Substitutions in a nanobody against the copper ABC transporter substrate-binding protein

The target is the copper ABC transporter substrate-binding protein of Rouxiella aceris.

Target sequence: MRRLIQVALIACSLTTIFSVQAAEQAASSAAQQQLVQAQGVVKEIDYQNSKVSIAHQAIPAISWPAMTMRFTFASASQLSAIKVGDQVNFSFVQQGPLAVLKNIAVKN

Starting nanobody, numbered sequentially along its chain: EVKLVESGGGLVQPGGSLRLSCAASGSIDNFKIMGWYRQTPGKQRDLVADISDDGTTDYGDSVKGRFTISRDNTKNTVYLQMNSLKPEDTAVYYCYGMTYDDSPYWGQGTQVTVSS

A model of the two together, with the target as the first chain:
């Protein structure tokens, strides 16, 4: 008799975890508009001003030439695996005057 | 058609000053960003400074404290005041602007030469 009650409690706990994951994914998806993919070389990381300088290759999708730009990062943890001189794949969104970094990873 | 025209380049001694101007053909409120990039032979264009339509500025590390960007909304013009010039500031300086639809525009460039 007590074994059936324990199974019901476990099912309730799984439902709570699923609801948290769904809300987190929805918020993450709503934050992204016009995501731009790019490649380049990290030239400088300015942690004080939350800027990373990337000498990026041309981005034909938005008619940008090859140039060194400063990208805004939200958290230093986004750059935890990144060093000056690394070749990277990255993505950003234009938020008004700021090019805001979304993802960055070392290009193998 | 949007056009950007630079002026104010030239030859200057180390420690000297220059003021660059860039006039836009459209209304300045069509540009969410205006700014300056510079290029030496064999290198990519590097950010010198930019200024947003709300007056927020950003500077390249090598020019912080020496260069000042400003814009005049009534003249559709962006300015770069360059003080304490060094030989490594020698480059072609390009005006750029980004419209609200994220379209970039570039000027033809003006030469700045810092030589003793």
């Amino acid at each position: 008799m007590r074994r059936l009650i324990q199974v019901a409690l476990i099912a309730c706990s799984l439902t709570t975890i699923f609801s948290v994951q769904a809300a987190e994914q929805a918020a993450s998806s709503a934050a992204q508009q016009q995501l731009v993919q790019a490649q380049g070389v990290v030239k400088e990381i300015d942690y004080q001003n939350s800027k990373v300088s990337i000498a990026h290759q041309a981005i034909p999708a938005i008619s940008w030439p090859a140039m060194t730009m400063r990208f805004t990062f939200a958290s230093a943890s986004q750059l935890s695996a990144i060093k000056v001189g690394d070749q990277v794949n990255f993505s950003f969104v234009q938020q008004g005057p700021l090019a805001v970094l979304k993802n960055i990873a070392v290009k193998n | 058609e949007v056009k950007l025209v630079e002026s104010g380049g030239g030859l200057v001694q180390p420690g000297g000053s220059l003021r660059l101007s860039c006039a836009a053909s459209g209304s300045i409120d069509n540009f969410k960003i205006m700014g300056w990039y510079r290029q030496t032979p064999g290198k990519q264009r590097d950010l010198v400074a930019d200024i947003s339509d709300d007056g927020t500025t950003d500077y390249g590390d090598s020019v912080k404290g020496r260069f000042t960007i400003s814009r005049d909304n009534t003249k559709n013009t962006v300015y770069l005041q360059m003080n304490s010039l060094k030989p490594e500031d020698t480059a072609v300086y390009y005006c750029y602007g980004m419209t609200y639809d994220d379209s970039p525009y570039w000027g033809q460039g003006t030469q700045v030469t810092v030589s003793s």

Every structure and binding effect described here is a computed prediction, and none is an experimental finding.

The first candidate carries I33Y in CDR1 and, all told, is predicted to bind more weakly than the starting design. The binder's Ile33 rests against target Pro97, a nonpolar contact suited to an aliphatic side chain. With tyrosine, no reliable binding arrangement emerges, perhaps because the ring fits poorly against this loop. The starting design remains the reference for comparison.

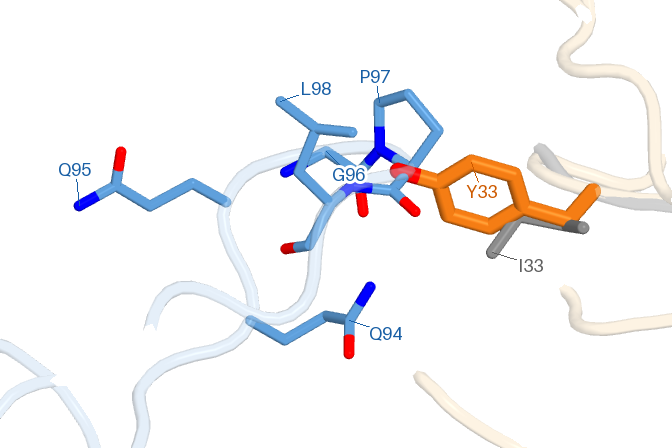
I33Y laid onto the earlier pose near target Gln94 to Leu98, with the old side chain in gray, the new one in orange and target residues in blue. The close-ups each come from a single predicted structure, whose polar contacts are dashed; a bond that most other predictions lack is treated as absent in the text.

With Y59F in CDR2, predicted binding is improved. The substitution removes a hydroxyl from a ring that only grazes target Arg70, before and after. Elsewhere, the binder's Asp61 loses an unfavorable approach to the like-charged target Asp46. That relief may contribute, but the contacts at position 59 do not explain the gain. This candidate becomes the reference.

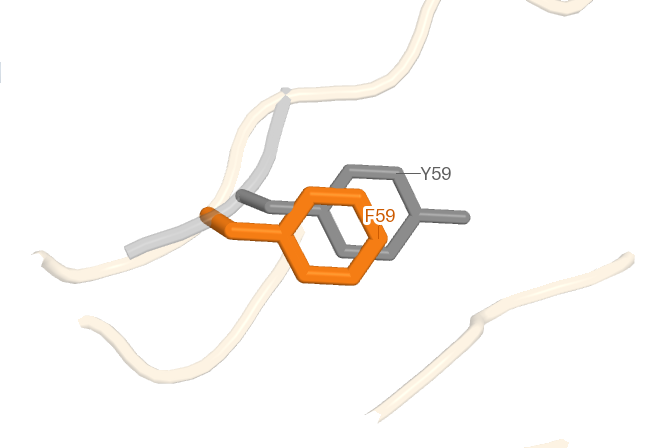
Y59F, with no target residue close enough to be drawn.

In this model, I33Q appears to leave the binder worse at binding. Glutamine puts a polar amide where isoleucine meets target Pro97, and the complex can no longer be placed with confidence. A proline ring offers an amide no side-chain hydrogen bond, which may account for the loss.

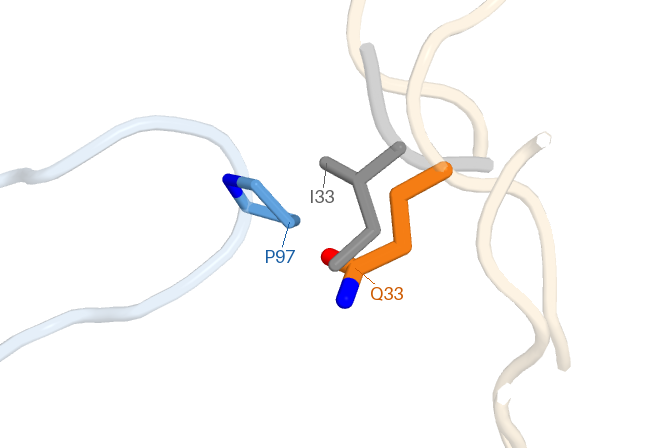
I33Q beside target Pro97.

I33F also sends predicted binding down relative to the reference. Phenylalanine is nonpolar, like the isoleucine that contacts target Pro97, yet it yields no dependable pose. Hydrophobicity alone therefore seems insufficient here, and shape probably matters too. Ile33 stays.

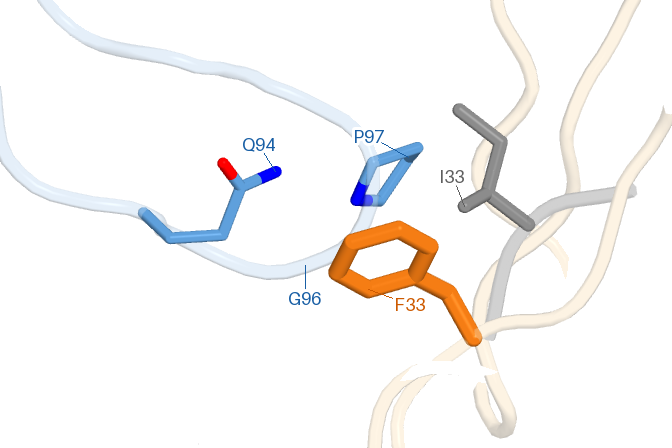
I33F near target Gln94, Gly96 and Pro97.

For D58L in CDR2, the computed effect on binding is strongly unfavorable. The binder's Asp58 lies against target Arg70 and forms a salt bridge with it. Leucine is of broadly similar size but has no charge, and the binding arrangement becomes uncertain. The likely cost is the ion pair, and the aspartate is kept.

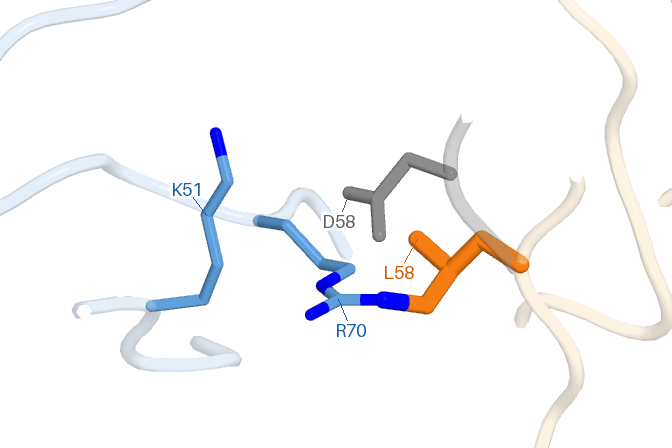
D58L near target Lys51 and Arg70.

The D102N form, altered in CDR3, is predicted to perform far worse than the reference. The binder's Asp102 contacts target Gln94, whereas the asparagine variant has no well-defined pose. The amide keeps nearly the same shape and there is no salt bridge with the target to lose, so the contacts do not explain so large a drop.

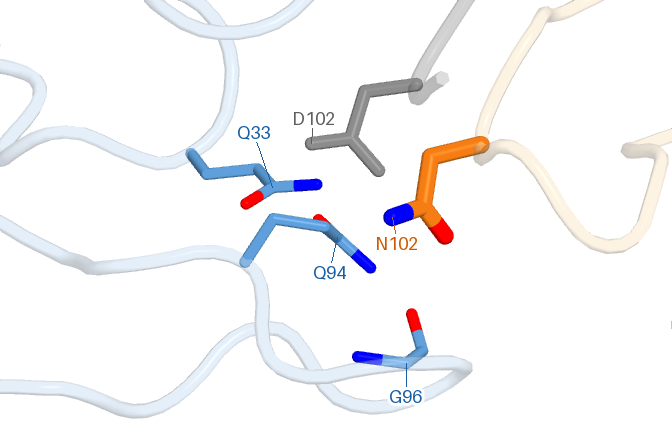
D102N near target Gln33, Gln94 and Gly96.

Overall, the D102W variant is expected to bind much more weakly. A large indole replaces the small carboxylate beside target Gln94, and no trustworthy complex results. The ring may be hard to accommodate, although the loss with asparagine shows that bulk need not be the cause. The reference still carries only Y59F.

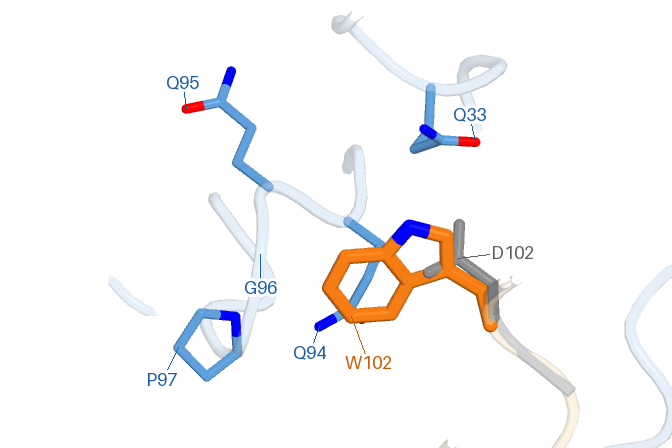
D102W laid onto the earlier pose near target Gln33 and Gln94 to Pro97.

With P104L in CDR3, modelled binding is greatly improved. The binder's Pro104 only brushes target Ile62, Ser63 and Trp64, while leucine settles against Trp64 and Met67. Its branched side chain plausibly covers a hydrophobic patch that the compact proline ring hardly reaches. Elsewhere, the binder's Gln44 gains a hydrogen bond to the backbone of target His56, and its Asp61 forms a salt bridge with target Arg70. The new reference is Y59F/P104L.

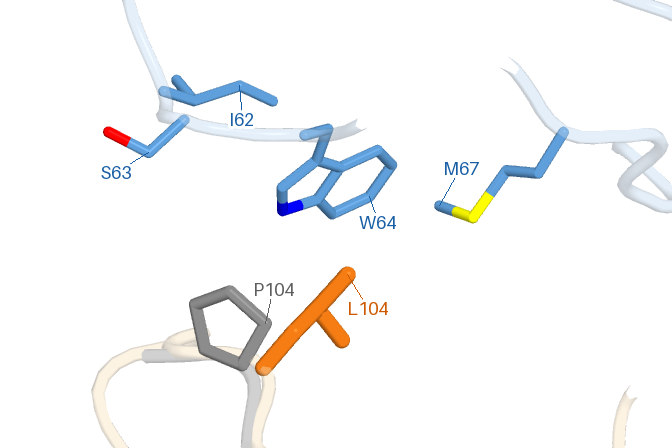
P104L near target Ile62, Ser63, Trp64 and Met67.

The pair D58N/L104P appears, in the model, to leave the binder far worse at binding. It removes both the charge that pairs with target Arg70 and the leucine that covers target Trp64 and Met67, and the pose is left unresolved. Restoring proline undoes the preceding gain, but this comparison cannot say how much the asparagine adds to the loss. Neither substitution is kept.

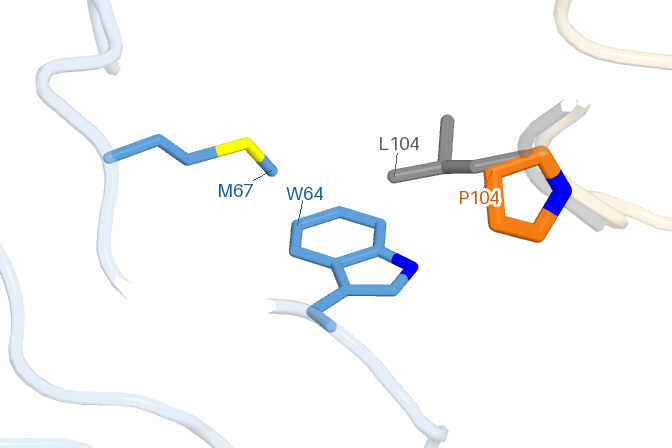
L104P, from the D58N/L104P candidate, laid onto the earlier pose near target Trp64 and Met67.

D58G takes predicted binding far below that of the reference. Glycine has no side chain to form the salt bridge and retains only a glancing contact with target Arg70. The binder shifts, and its Lys32, Ile33 and Gln44 lose their contacts with target Gly96, Pro97 and Ala55, respectively. This suggests that Asp58 helps position the wider interface, though the flexibility of glycine may also play a part.

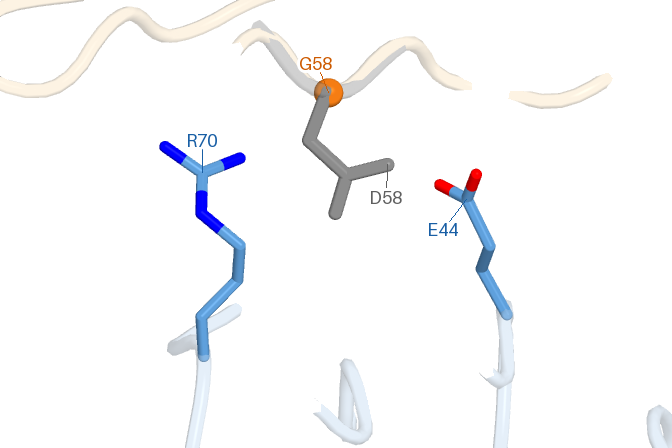
D58G near target Glu44 and Arg70, with the old binder laid onto the new pose.

The computed effect of K32Q, in CDR1, is strongly unfavorable. The binder's Lys32 lies along target Gly96 and hydrogen-bonds to its backbone. The shorter, neutral glutamine touches Gly96 and Pro97 but does not make that bond. The binder also loses the contacts of Ser52 with target Pro97 and of Leu104 with target Met67, along with the salt bridge from Asp61 to target Arg70. The reach and amino group of lysine may thus help hold the binder in register, and Lys32 stays.

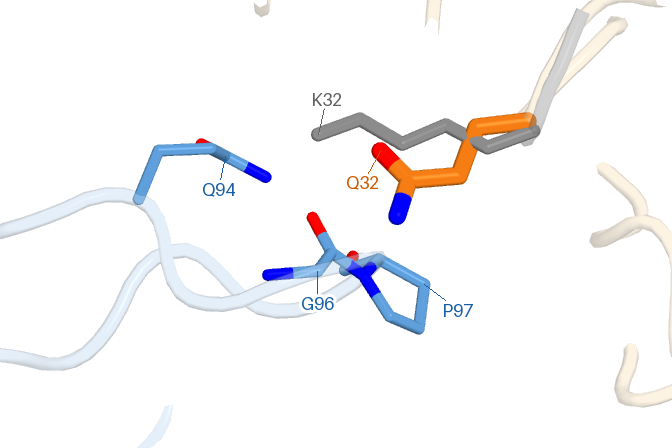
K32Q near target Gln94, Gly96 and Pro97.

Against the target, the I33L/D102N form is predicted to perform better than the reference. The binder's Leu33 preserves the nonpolar contact with target Pro97. Its Asn102 still meets target Gln94 and adds a hydrogen bond from its backbone to target Trp64. Neither substitution can be given the credit alone. D102N was strongly unfavorable in a binder with Ile33 and Pro104, so its effect may depend on one or both of these positions. Both substitutions join the reference.

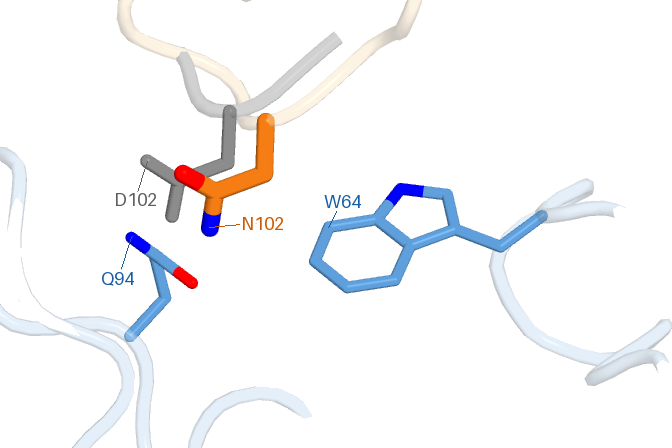
D102N, from the I33L/D102N candidate, near target Trp64 and Gln94.

Taken as a whole, the D58S/L104S variant is expected to bind much more weakly. Small polar serines replace the aspartate paired with target Arg70 and the leucine on target Trp64 and Met67. Neither keeps a consistent contact with the target, and the binder adopts a different pose. Both the lost charge and the lost hydrophobic surface may contribute, and the pair is discarded.

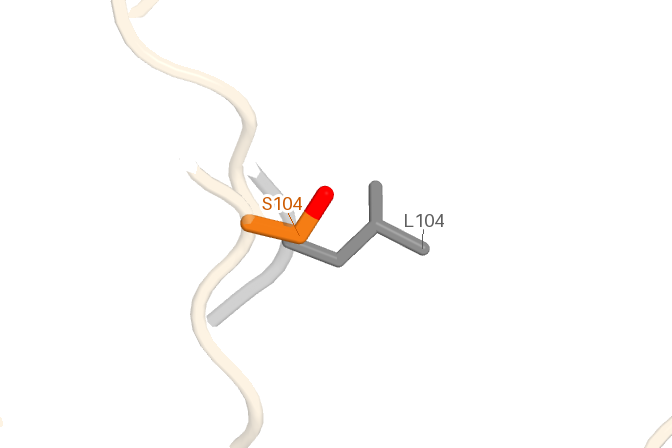
L104S, from the D58S/L104S candidate, with the old binder laid onto the new pose and no target residue close enough to be drawn.

With L33N, predicted binding is severely impaired. Asparagine resembles leucine in outline but presents a polar amide to target Pro97, and no convincing pose is found. Like the earlier glutamine, it suggests that this contact needs a nonpolar surface.

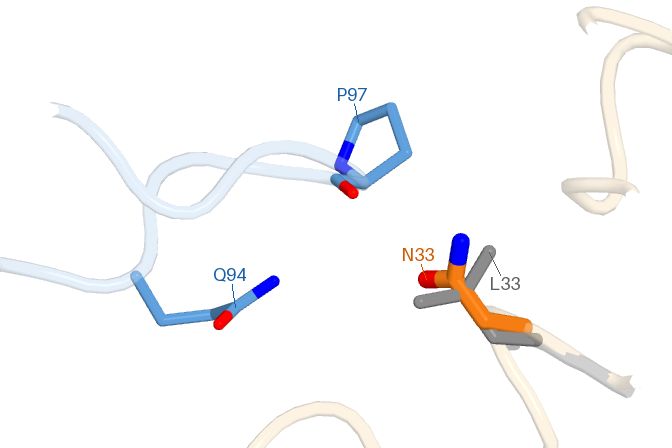
L33N near target Gln94 and Pro97.

In the model, L33V leaves the binder far worse at binding. Valine touches target Pro97 just as leucine does, so the contacts alone do not explain the drop. Being one carbon smaller, it may fill the space less completely. Leu33 is retained.

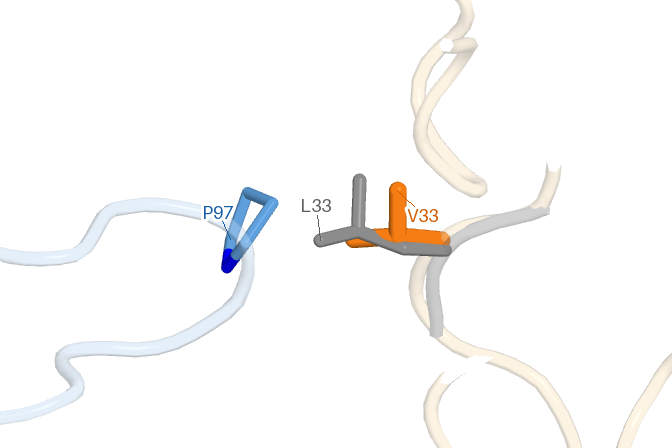
L33V beside target Pro97.

D58N, made on its own, brings predicted binding far below the reference. Asparagine keeps the approximate shape of aspartate but cannot form the salt bridge to target Arg70, and the binder's placement becomes unreliable. Together with the leucine and glycine results, this points to the negative charge as the important property at position 58. The reference is unchanged.

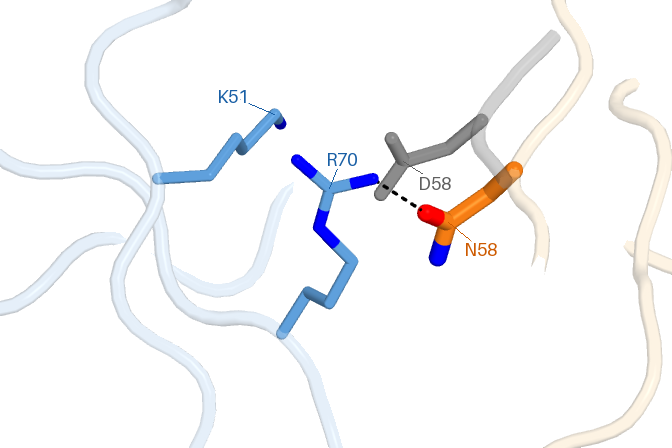
D58N near target Lys51 and Arg70.

The best design overall is I33L/Y59F/D102N/P104L. It is predicted to bind far better than the starting nanobody, and its interface is modelled with confidence.

Final sequence: EVKLVESGGGLVQPGGSLRLSCAASGSIDNFKLMGWYRQTPGKQRDLVADISDDGTTDFGDSVKGRFTISRDNTKNTVYLQMNSLKPEDTAVYYCYGMTYDNSLYWGQGTQVTVSS

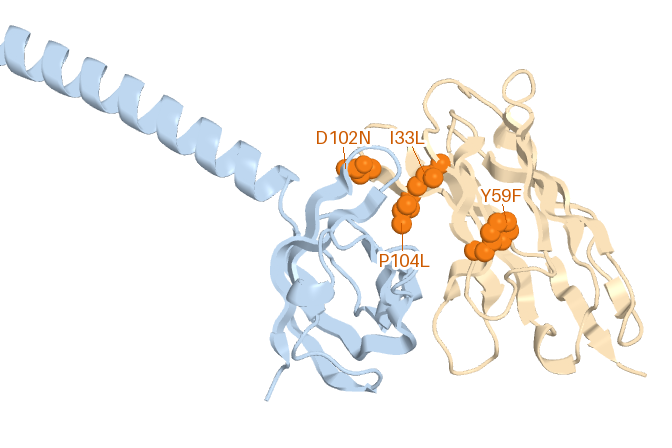
The whole final complex, with the target in pale blue, the binder in pale orange and the side chains that differ from the start as orange spheres.

On this target, the predictions favor a binder that pairs a charge with Arg70, covers Trp64 and Met67, and fits closely against the Gly96–Pro97 loop. The first role falls to the binder's Asp58 and the second is best served by its Leu104, alongside Tyr37, Met98 and Trp106. At the loop, the binder does best with Lys32, which bonds to the target backbone, and a medium-sized aliphatic residue, leucine or isoleucine, at position 33. Phenylalanine is preferred to tyrosine at binder position 59, and in the final model its backbone hydrogen-bonds to target Arg70. Asparagine at binder position 102 is supported only in the company of Leu33 and Leu104.

The binder's framework supplies further contacts, which no candidate tests. Its Arg45 and Leu47 form backbone hydrogen bonds with target Thr68, its Asp46 bonds to the same residue, and its Gln44 bonds to the backbone of target His56 and Met67.

The predictions argue against neutral residues at binder position 58, against aromatic, polar or smaller residues at 33, and against glutamine at 32, tryptophan at 102 and a return to proline at 104.